A nanobody against a TipAS antibiotic-recognition domain

How does a binder hold a surface that is greasy in one spot and charged in the next? That was the problem on our target, a TipAS antibiotic-recognition domain-containing protein from an Actinomycetota bacterium. Its helices and loops offered hydrophobic side chains, exposed backbone and charges of both signs, all close together. Every structure and binding effect you will meet here was computed, and none was measured.

The target sequence was: MIENPYAKEAEALWANEYRASVKRFGLLTDSQQSEAANQGEIIRDELAPLFLSGLPVDADRVQALVKAHHDWVCLFWSPTREQYIALGEMYSADPRFTEFYEVKAKGLTEFIGEAIRVWSEANL

The starting nanobody was: QVQLQESGGGLVQAGGSLRLSCAASEHLPNIQRMGWFRQAPGKEREFVAAIEVDDDETYYADSVKGRFTISRDNAKRTQYLQMSSLKPEDTAVYYCAAIDQRVSYRDSRSRRYWGQGTQVTVSS

Folding the sequences together gives this model.
Amino acid sequence: MIENPYAKEAEALWANEYRASVKRFGLLTDSQQSEAANQGEIIRDELAPLFLSGLPVDADRVQALVKAHHDWVCLFWSPTREQYIALGEMYSADPRFTEFYEVKAKGLTEFIGEAIRVWSEANL
Amino acid sequence: QVQLQESGGGLVQAGGSLRLSCAASEHLPNIQRMGWFRQAPGKEREFVAAIEVDDDETYYADSVKGRFTISRDNAKRTQYLQMSSLKPEDTAVYYCAAIDQRVSYRDSRSRRYWGQGTQVTVSS
């Protein structure tokens, strides 16, 4: 069972859509759920070298990874623009998510949060 | 205004070692990160290694972990890449970089300074 990293915050802010996406995710096979769990690490691992190179948050390659992150989040629920921006900001507020990103690069958590804001404003 | 100059490249046999140096023309007061990138013919420039200025934390591409070591000497305004166990796949032009990257949800600007590159050729 893959833990939904957004469970408490998502439920508090987006309860009906969150519950629907949890049901959809729970219907996946164990293999499909494992692939979804790996996607978060893949996105982080691909984003870190871009961040380390000093690319800005609106660079095409960075924005493409944010789109992949959004597709991954949508396995759980379909956030509005404001909800997705708030999700990105929460990463810096919650040590569990901060540690997930910071192990690859110091500052990566704030970088993805800002990249999410830019992508959300242009695409949602 | 800031100029970075690489040195130490050359031809080396597989399994050999080289030490690259990168000197800055002047003090870099707002740089958060220094690093090395490389570009093989027909390929995109890729991340190799980085070091954080404030705490000397280091990050490496998976392809060089355990073989390359980045370091710096702030008094000499110089950074180094010690390369060991070199492989033909490491053949590339190596670029040093100094990065002023501000990461906040309100400011996504970044500034990157690049050297001119130094050729490393690893023969089998």
């Amino acid at each position: 069972m893959i833990e939904n990293p957004y469970a408490k915050e998502a439920e508090a802010l987006w309860a009906n859509e969150y519950r629907a996406s949890v049901k959809r995710f729970g219907l996946l096979t164990d293999s499909q759920q494992s692939e979804a769990a790996n996607q978060g690490e893949i996105i982080r691992d691909e984003l870190a070298p871009l961040f380390l190179s000093g690319l800005p948050v609106d660079a095409d390659r960075v924005q493409a990874l944010v789109k992949a992150h959004h597709d991954w989040v949508c396995l759980f629920w379909s956030p509005t623009r404001e909800q997705y921006i708030a999700l990105g900001e929460m990463y810096s507020a919650d040590p569990r998510f901060t540690e997930f990103y910071e192990v690859k690069a110091k500052g990566l958590t704030e970088f993805i949060g800002e990249a999410i804001r830019v992508w959300s404003e242009a695409n949602l | 205004q800031v100029q970075l100059q690489e040195s130490g490249g050359g031809l080396v046999q597989a399994g050999g070692s080289l030490r690259l140096s990168c000197a800055a023309s002047e003090h870099l007061p707002n740089i958060q990160r220094m690093g090395w990138f490389r570009q093989a013919p027909g390929k995109e420039r890729e991340f190799v290694a980085a070091i954080e200025v404030d705490d000397d934390e280091t990050y490496y591409a998976d392809s060089v972990k355990g073989r390359f070591t980045i370091s710096r000497d702030n008094a000499k305004r110089t950074q180094y890449l010690q390369m060991s166990s070199l492989k033909p796949e490491d053949t590339a032009v190596y670029y040093c970089a100094a990065i002023d990257q501000r990461v906040s949800y309100r400011d996504s600007r970044s500034r990157r300074y690049w050297g001119q590159g130094t050729q490393v050729t690893v023969s089998s």

Numbering runs sequentially along each chain, without an antibody scheme. At the outset, the binder's framework and CDR loops surrounded target Phe51, Leu52 and Ser53, while its Asp54 and Asp55 formed salt bridges with target Lys106. A script chose each swap and made it on the best design so far, which I'll call the working design.

Design 1. S110Q, in CDR3, was predicted to leave binding about the same. The binder's serine had only grazed target Gly54 and Pro56, whereas glutamine hydrogen-bonded to the Gly54 backbone. A new hydrogen bond need not pay, perhaps because both partners must first give up water. Serine stayed.

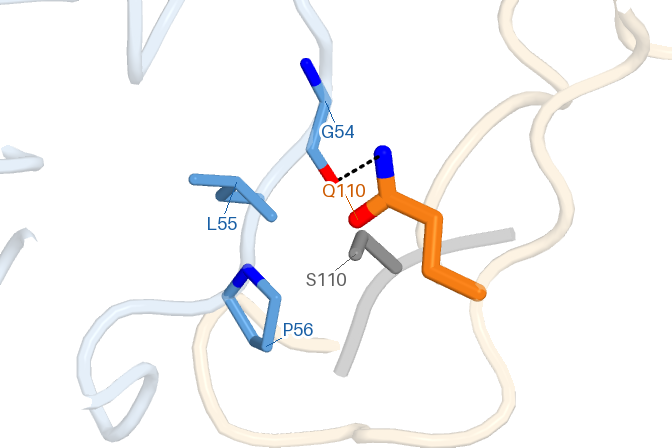
S110Q is shown beside target Gly54, Leu55 and Pro56, with the old side chain gray, the new one orange and the target's residues blue. In every panel, a dashed line is a polar contact in that particular model; the text follows the consensus of the predictions, so the two can differ.

Design 2. With R33F, in CDR1, predicted binding diminished sharply. Arginine had hydrogen-bonded to the backbone of target Phe51 and rested against Phe51 and Leu52. The variant had no reliable docking position, so we can only infer that a rigid ring with no hydrogen-bond donor suited this spot poorly. We kept arginine.

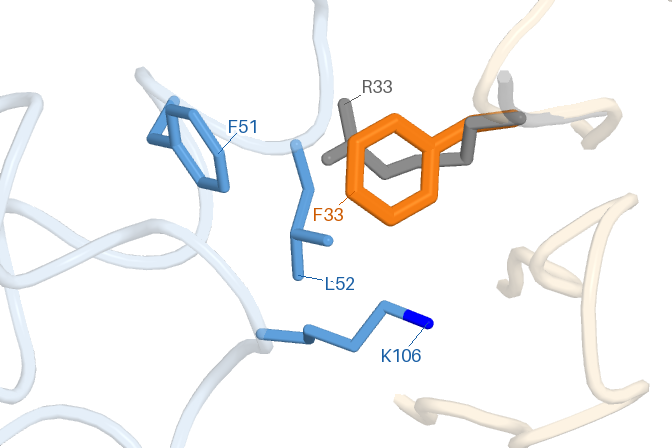
R33F is laid onto the earlier design's pose near target Phe51, Leu52 and Lys106.

Design 3. S108R, in CDR3, was predicted to boost binding. Serine had just brushed target Pro56, but arginine reached Asp58 for a salt bridge and lay against Val118. Binder Tyr105 also gained contacts with target Glu114 and Arg117, suggesting that the long, positive side chain helped seat the loop. This became the working design.

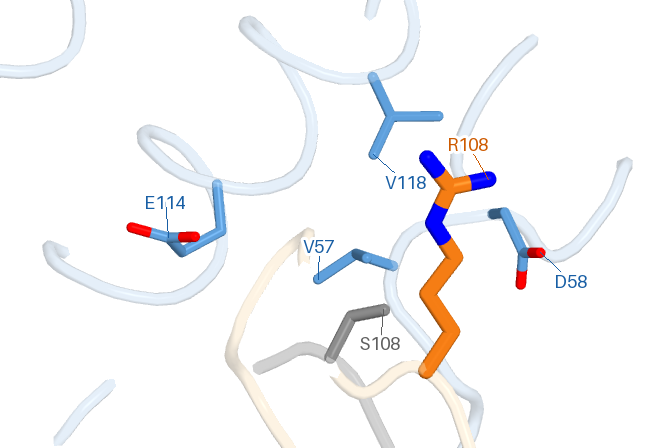
S108R is shown with target Val57, Asp58, Glu114 and Val118.

Design 4. For R108V, the prediction was diminished binding. Valine touched target Val57 and Glu114, but the bridge to Asp58 disappeared, as did the contacts binder Tyr105 had just gained. A short hydrophobic group apparently could not replace reach and charge, and arginine remained.

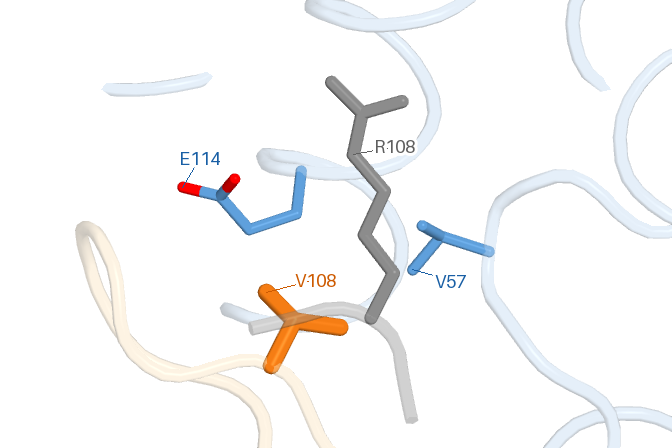
R108V is shown near target Val57 and Glu114, with the old binder laid onto the new pose.

Design 5. E52F, in CDR2, gave a predicted boost in binding. The binder's glutamate had leaned on target Lys106 without forming a salt bridge. Phenylalanine kept that contact and added target Leu52, while binder Arg33 gained backbone hydrogen bonding there. Lysine has a hydrocarbon stem, so this spot was probably more welcoming to a ring than its charge suggested. The swap joined the working design.

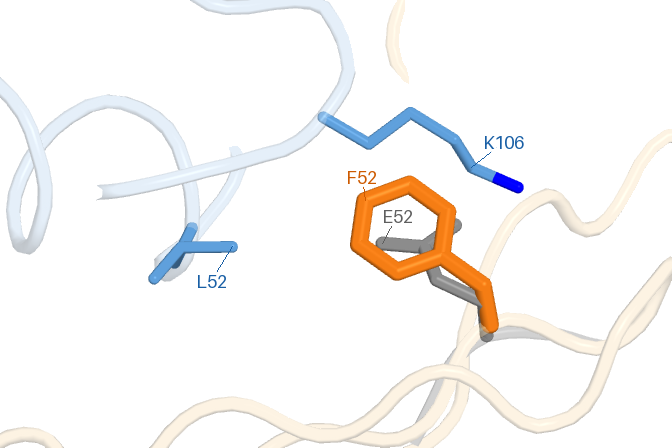
E52F is shown between target Leu52 and Lys106.

Design 6. R33K was predicted to boost binding. Lysine kept the hydrogen bond to the target's Phe51 backbone and the packing against Leu52, but gave up arginine's bond to the Leu52 backbone. Those contacts do not explain the gain, although a slimmer donor may have fitted more easily. We carried lysine forward.

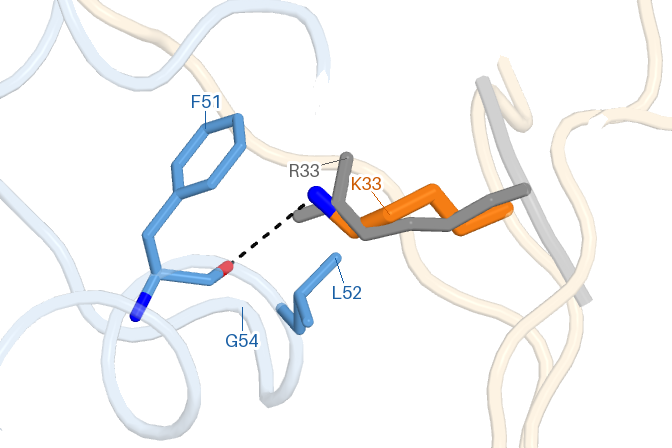
R33K is shown with target Phe51, Leu52 and Gly54.

Design 7. P29S, in CDR1, made no appreciable difference to predicted binding. Neither proline nor serine touched the target consistently, and any added loop flexibility seemed to matter little. The working design kept proline.

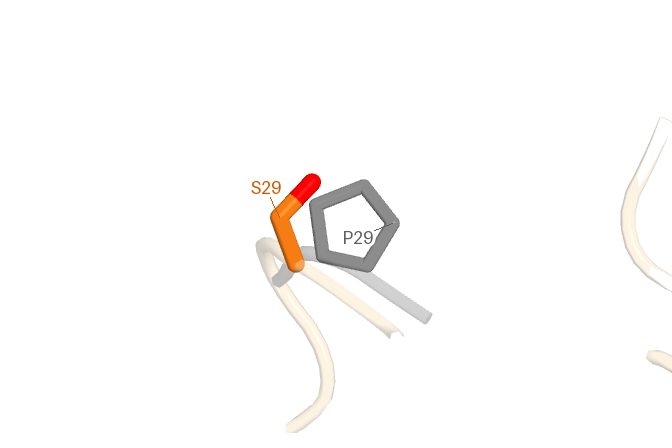
P29S is shown with no target residue close enough to be drawn.

Design 8. E57W, in CDR2, was predicted to diminish binding greatly. Glutamate had made only glancing contact with target Lys106, yet the tryptophan variant yielded no trustworthy complex. Crowding or the loss of a negative charge near that lysine could have been responsible, but the contacts could not tell us. Glutamate stayed.

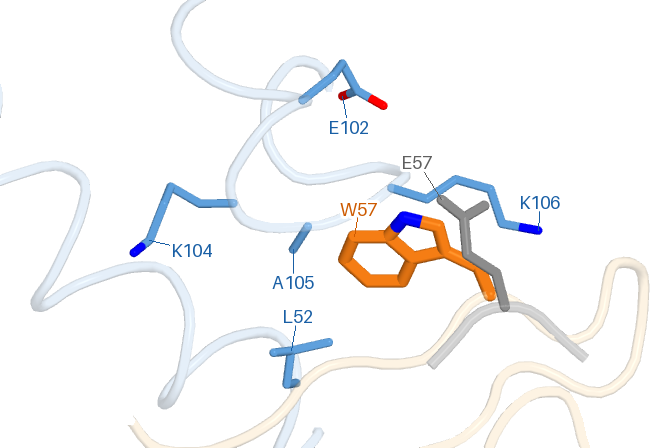
E57W is laid onto the earlier design's pose near target Leu52, Glu102, Lys104, Ala105 and Lys106.

Design 9. After F52W, predicted binding was greatly diminished. Tryptophan still touched target Lys106 but traded Leu52 for Phe51. Binder Tyr59 also lost target Leu52, and binder Arg112 lost its hydrogen bond to the target's Ser53 backbone. Despite new contacts elsewhere, the larger ring seemed to unsettle the interface, so we retained phenylalanine.

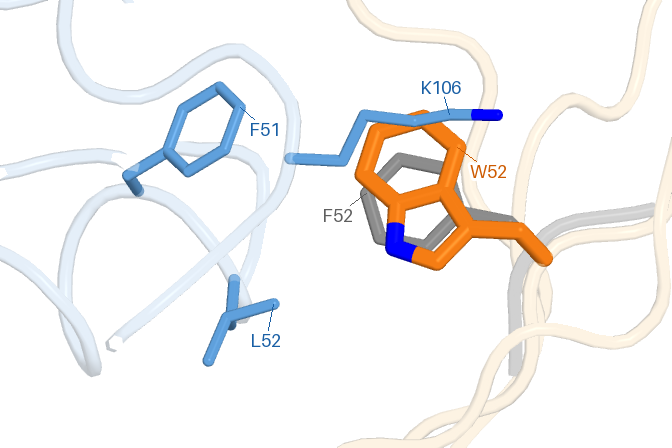
F52W is shown with target Phe51, Leu52 and Lys106.

Design 10. F52L was predicted to diminish binding. Leucine reached target Lys106 but missed target Leu52, and binder Lys33 lost its hydrogen bond to the target's Phe51 backbone. Of the side chains tried here, only phenylalanine spanned Leu52 and Lys106, which suggested that shape mattered as well as greasiness. It stayed in place.

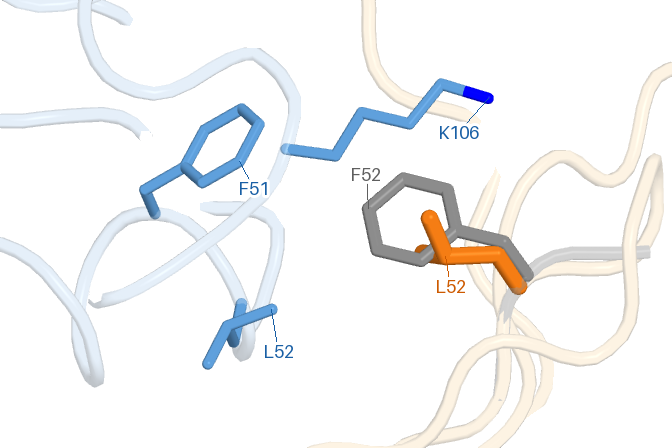
F52L is shown beside target Phe51, Leu52 and Lys106.

Design 11. S110D sharply diminished binding in the prediction. In the working design, this serine had come to hydrogen-bond to the target's Gly54 backbone and press on Pro56. With aspartate, no dependable binding arrangement emerged. A carboxylate cannot donate to a backbone carbonyl as serine or glutamine can, which may have been the trouble. The swap was dropped.

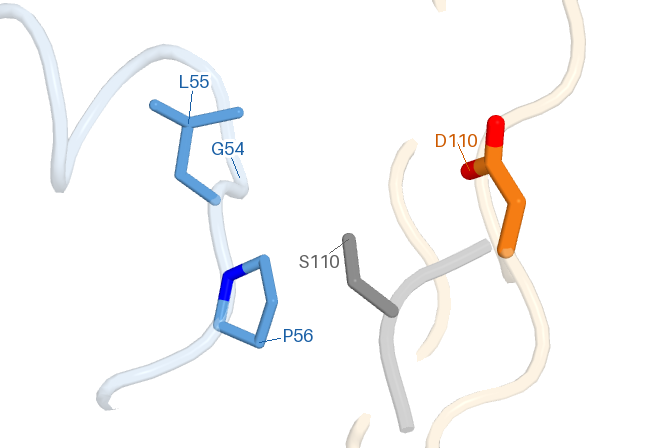
S110D is laid onto the earlier design's pose near target Gly54, Leu55 and Pro56.

Design 12. S110G was predicted to diminish binding severely. Glycine lost serine's contacts with target Gly54 and Pro56, and nearby binder Arg108 slipped off target Val118. Since glycine adds no charge, this hinted that the polar side chain itself was useful, though a floppier loop could also have contributed. We kept serine.

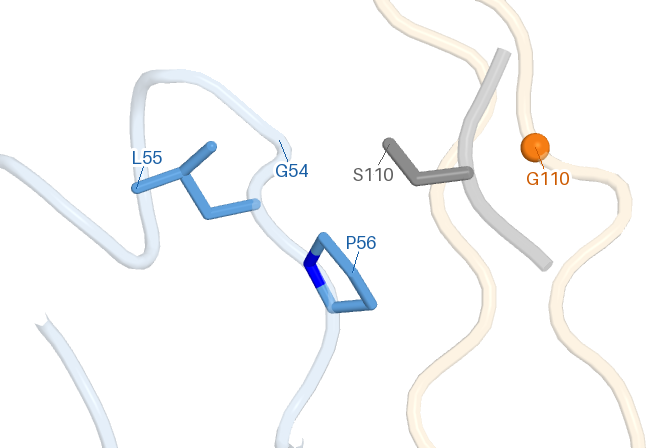
S110G is shown with target Gly54, Leu55 and Pro56.

Design 13. For Y59R, in CDR2, the calculation showed greatly diminished binding. Tyrosine had covered target Leu52, Lys104, Ala105 and Lys106 and hydrogen-bonded to the Lys106 backbone. Arginine retained Leu52 and Ala105, but its bond went to the Lys104 backbone, and binder Lys33 lost its hydrogen bond. A positive charge between lysines was probably a poor substitute for the broad ring, so tyrosine remained.

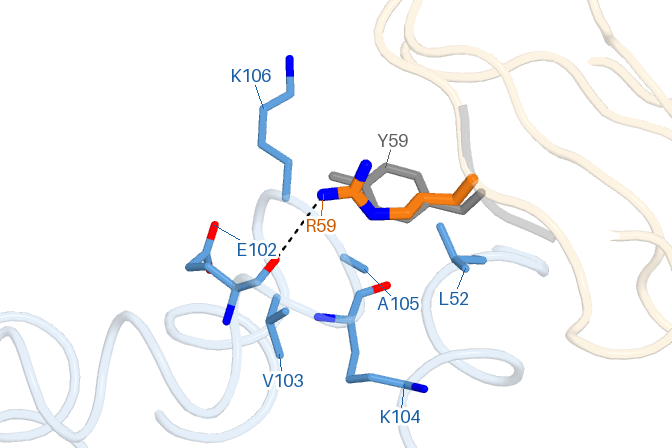
Y59R is shown with target Leu52, Glu102 and the stretch from Val103 to Lys106.

Design 14. R108S, a return to the starting residue, was predicted to diminish binding markedly. Serine made no lasting target contact, forfeiting Asp58 and Val118, and binder Val103 came away from target Glu110 and Phe111. As with valine, the losses spread along CDR3, supporting the idea that arginine anchored the loop. Arginine stayed.

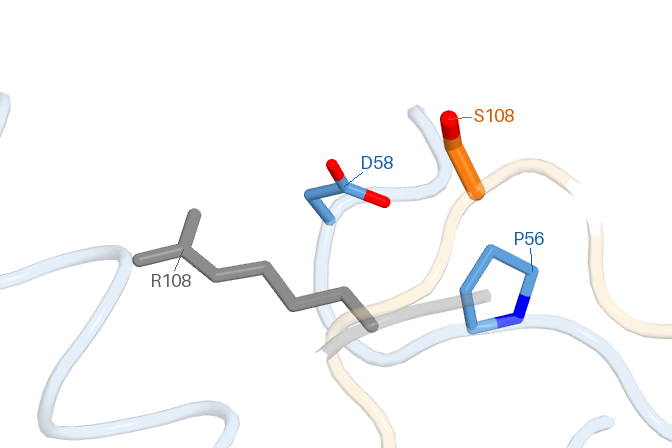
R108S is shown near target Pro56 and Asp58, with the old binder laid onto the new pose.

Design 15. With Y105Q, in CDR3, binding was predicted to diminish. Tyrosine had lain against target Arg117 while its backbone hydrogen-bonded to Glu114. Glutamine touched Val118 instead, and binder Arg108 lost its bridge to target Asp58. The ring may have helped position that neighbour, and we kept it.

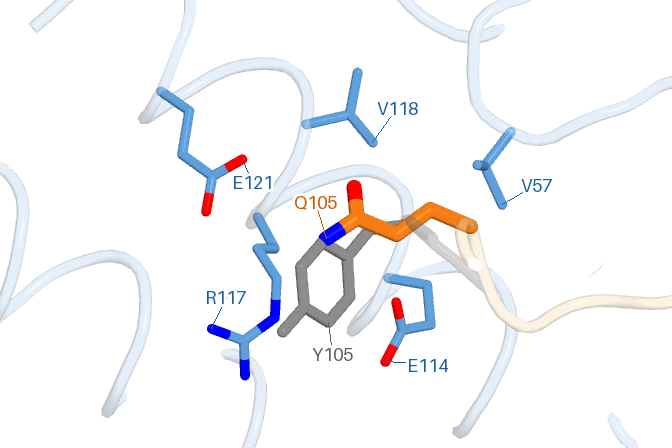
Y105Q is shown with target Val57, Glu114, Arg117, Val118 and Glu121.

The best design overall therefore carried R33K/E52F/S108R. It was predicted to bind far better than the start, with moderate confidence in the modelled interface.

Its sequence was: QVQLQESGGGLVQAGGSLRLSCAASEHLPNIQKMGWFRQAPGKEREFVAAIFVDDDETYYADSVKGRFTISRDNAKRTQYLQMSSLKPEDTAVYYCAAIDQRVSYRDRRSRRYWGQGTQVTVSS

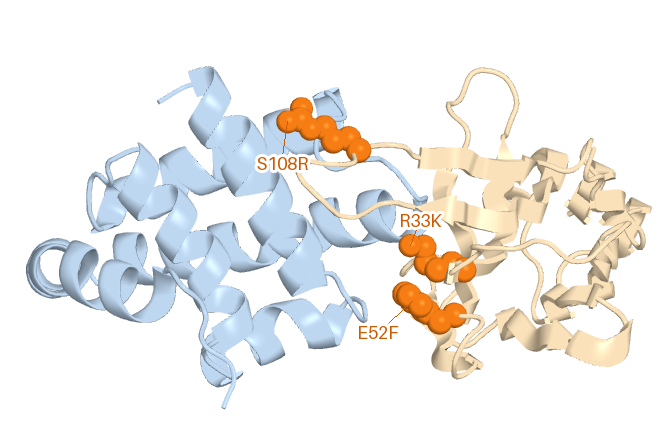
The whole final complex is shown with the target pale blue, the binder pale orange and the side chains changed by R33K/E52F/S108R as orange spheres.

So what did this target want? Around its Leu52 and Lys106, the predictions favored aromatic cover, with phenylalanine at binder position 52 and tyrosine at 59. Along its exposed backbone, they favored hydrogen-bond donors: lysine at binder position 33 for Phe51, and serine at 110 for Gly54, where glutamine did about as well when tried. Near its Asp58 and Arg117, they favored the binder's long, positive Arg108 beside Tyr105. The binder's Asp54 and Asp55 salt bridges and its Phe37, Phe47, Ile99, Gln101, Val103 and Arg112 contacts completed the interface but were never tested by a swap.

On the binder, the predictions argued against phenylalanine at 33, tryptophan at 52 or 57, leucine at 52, arginine at 59, glutamine at 105, short side chains at 108, and aspartate or glycine at 110. Overall, they favored rings of the right size over hydrocarbon, donors facing backbone, and charges long enough to reach a partner.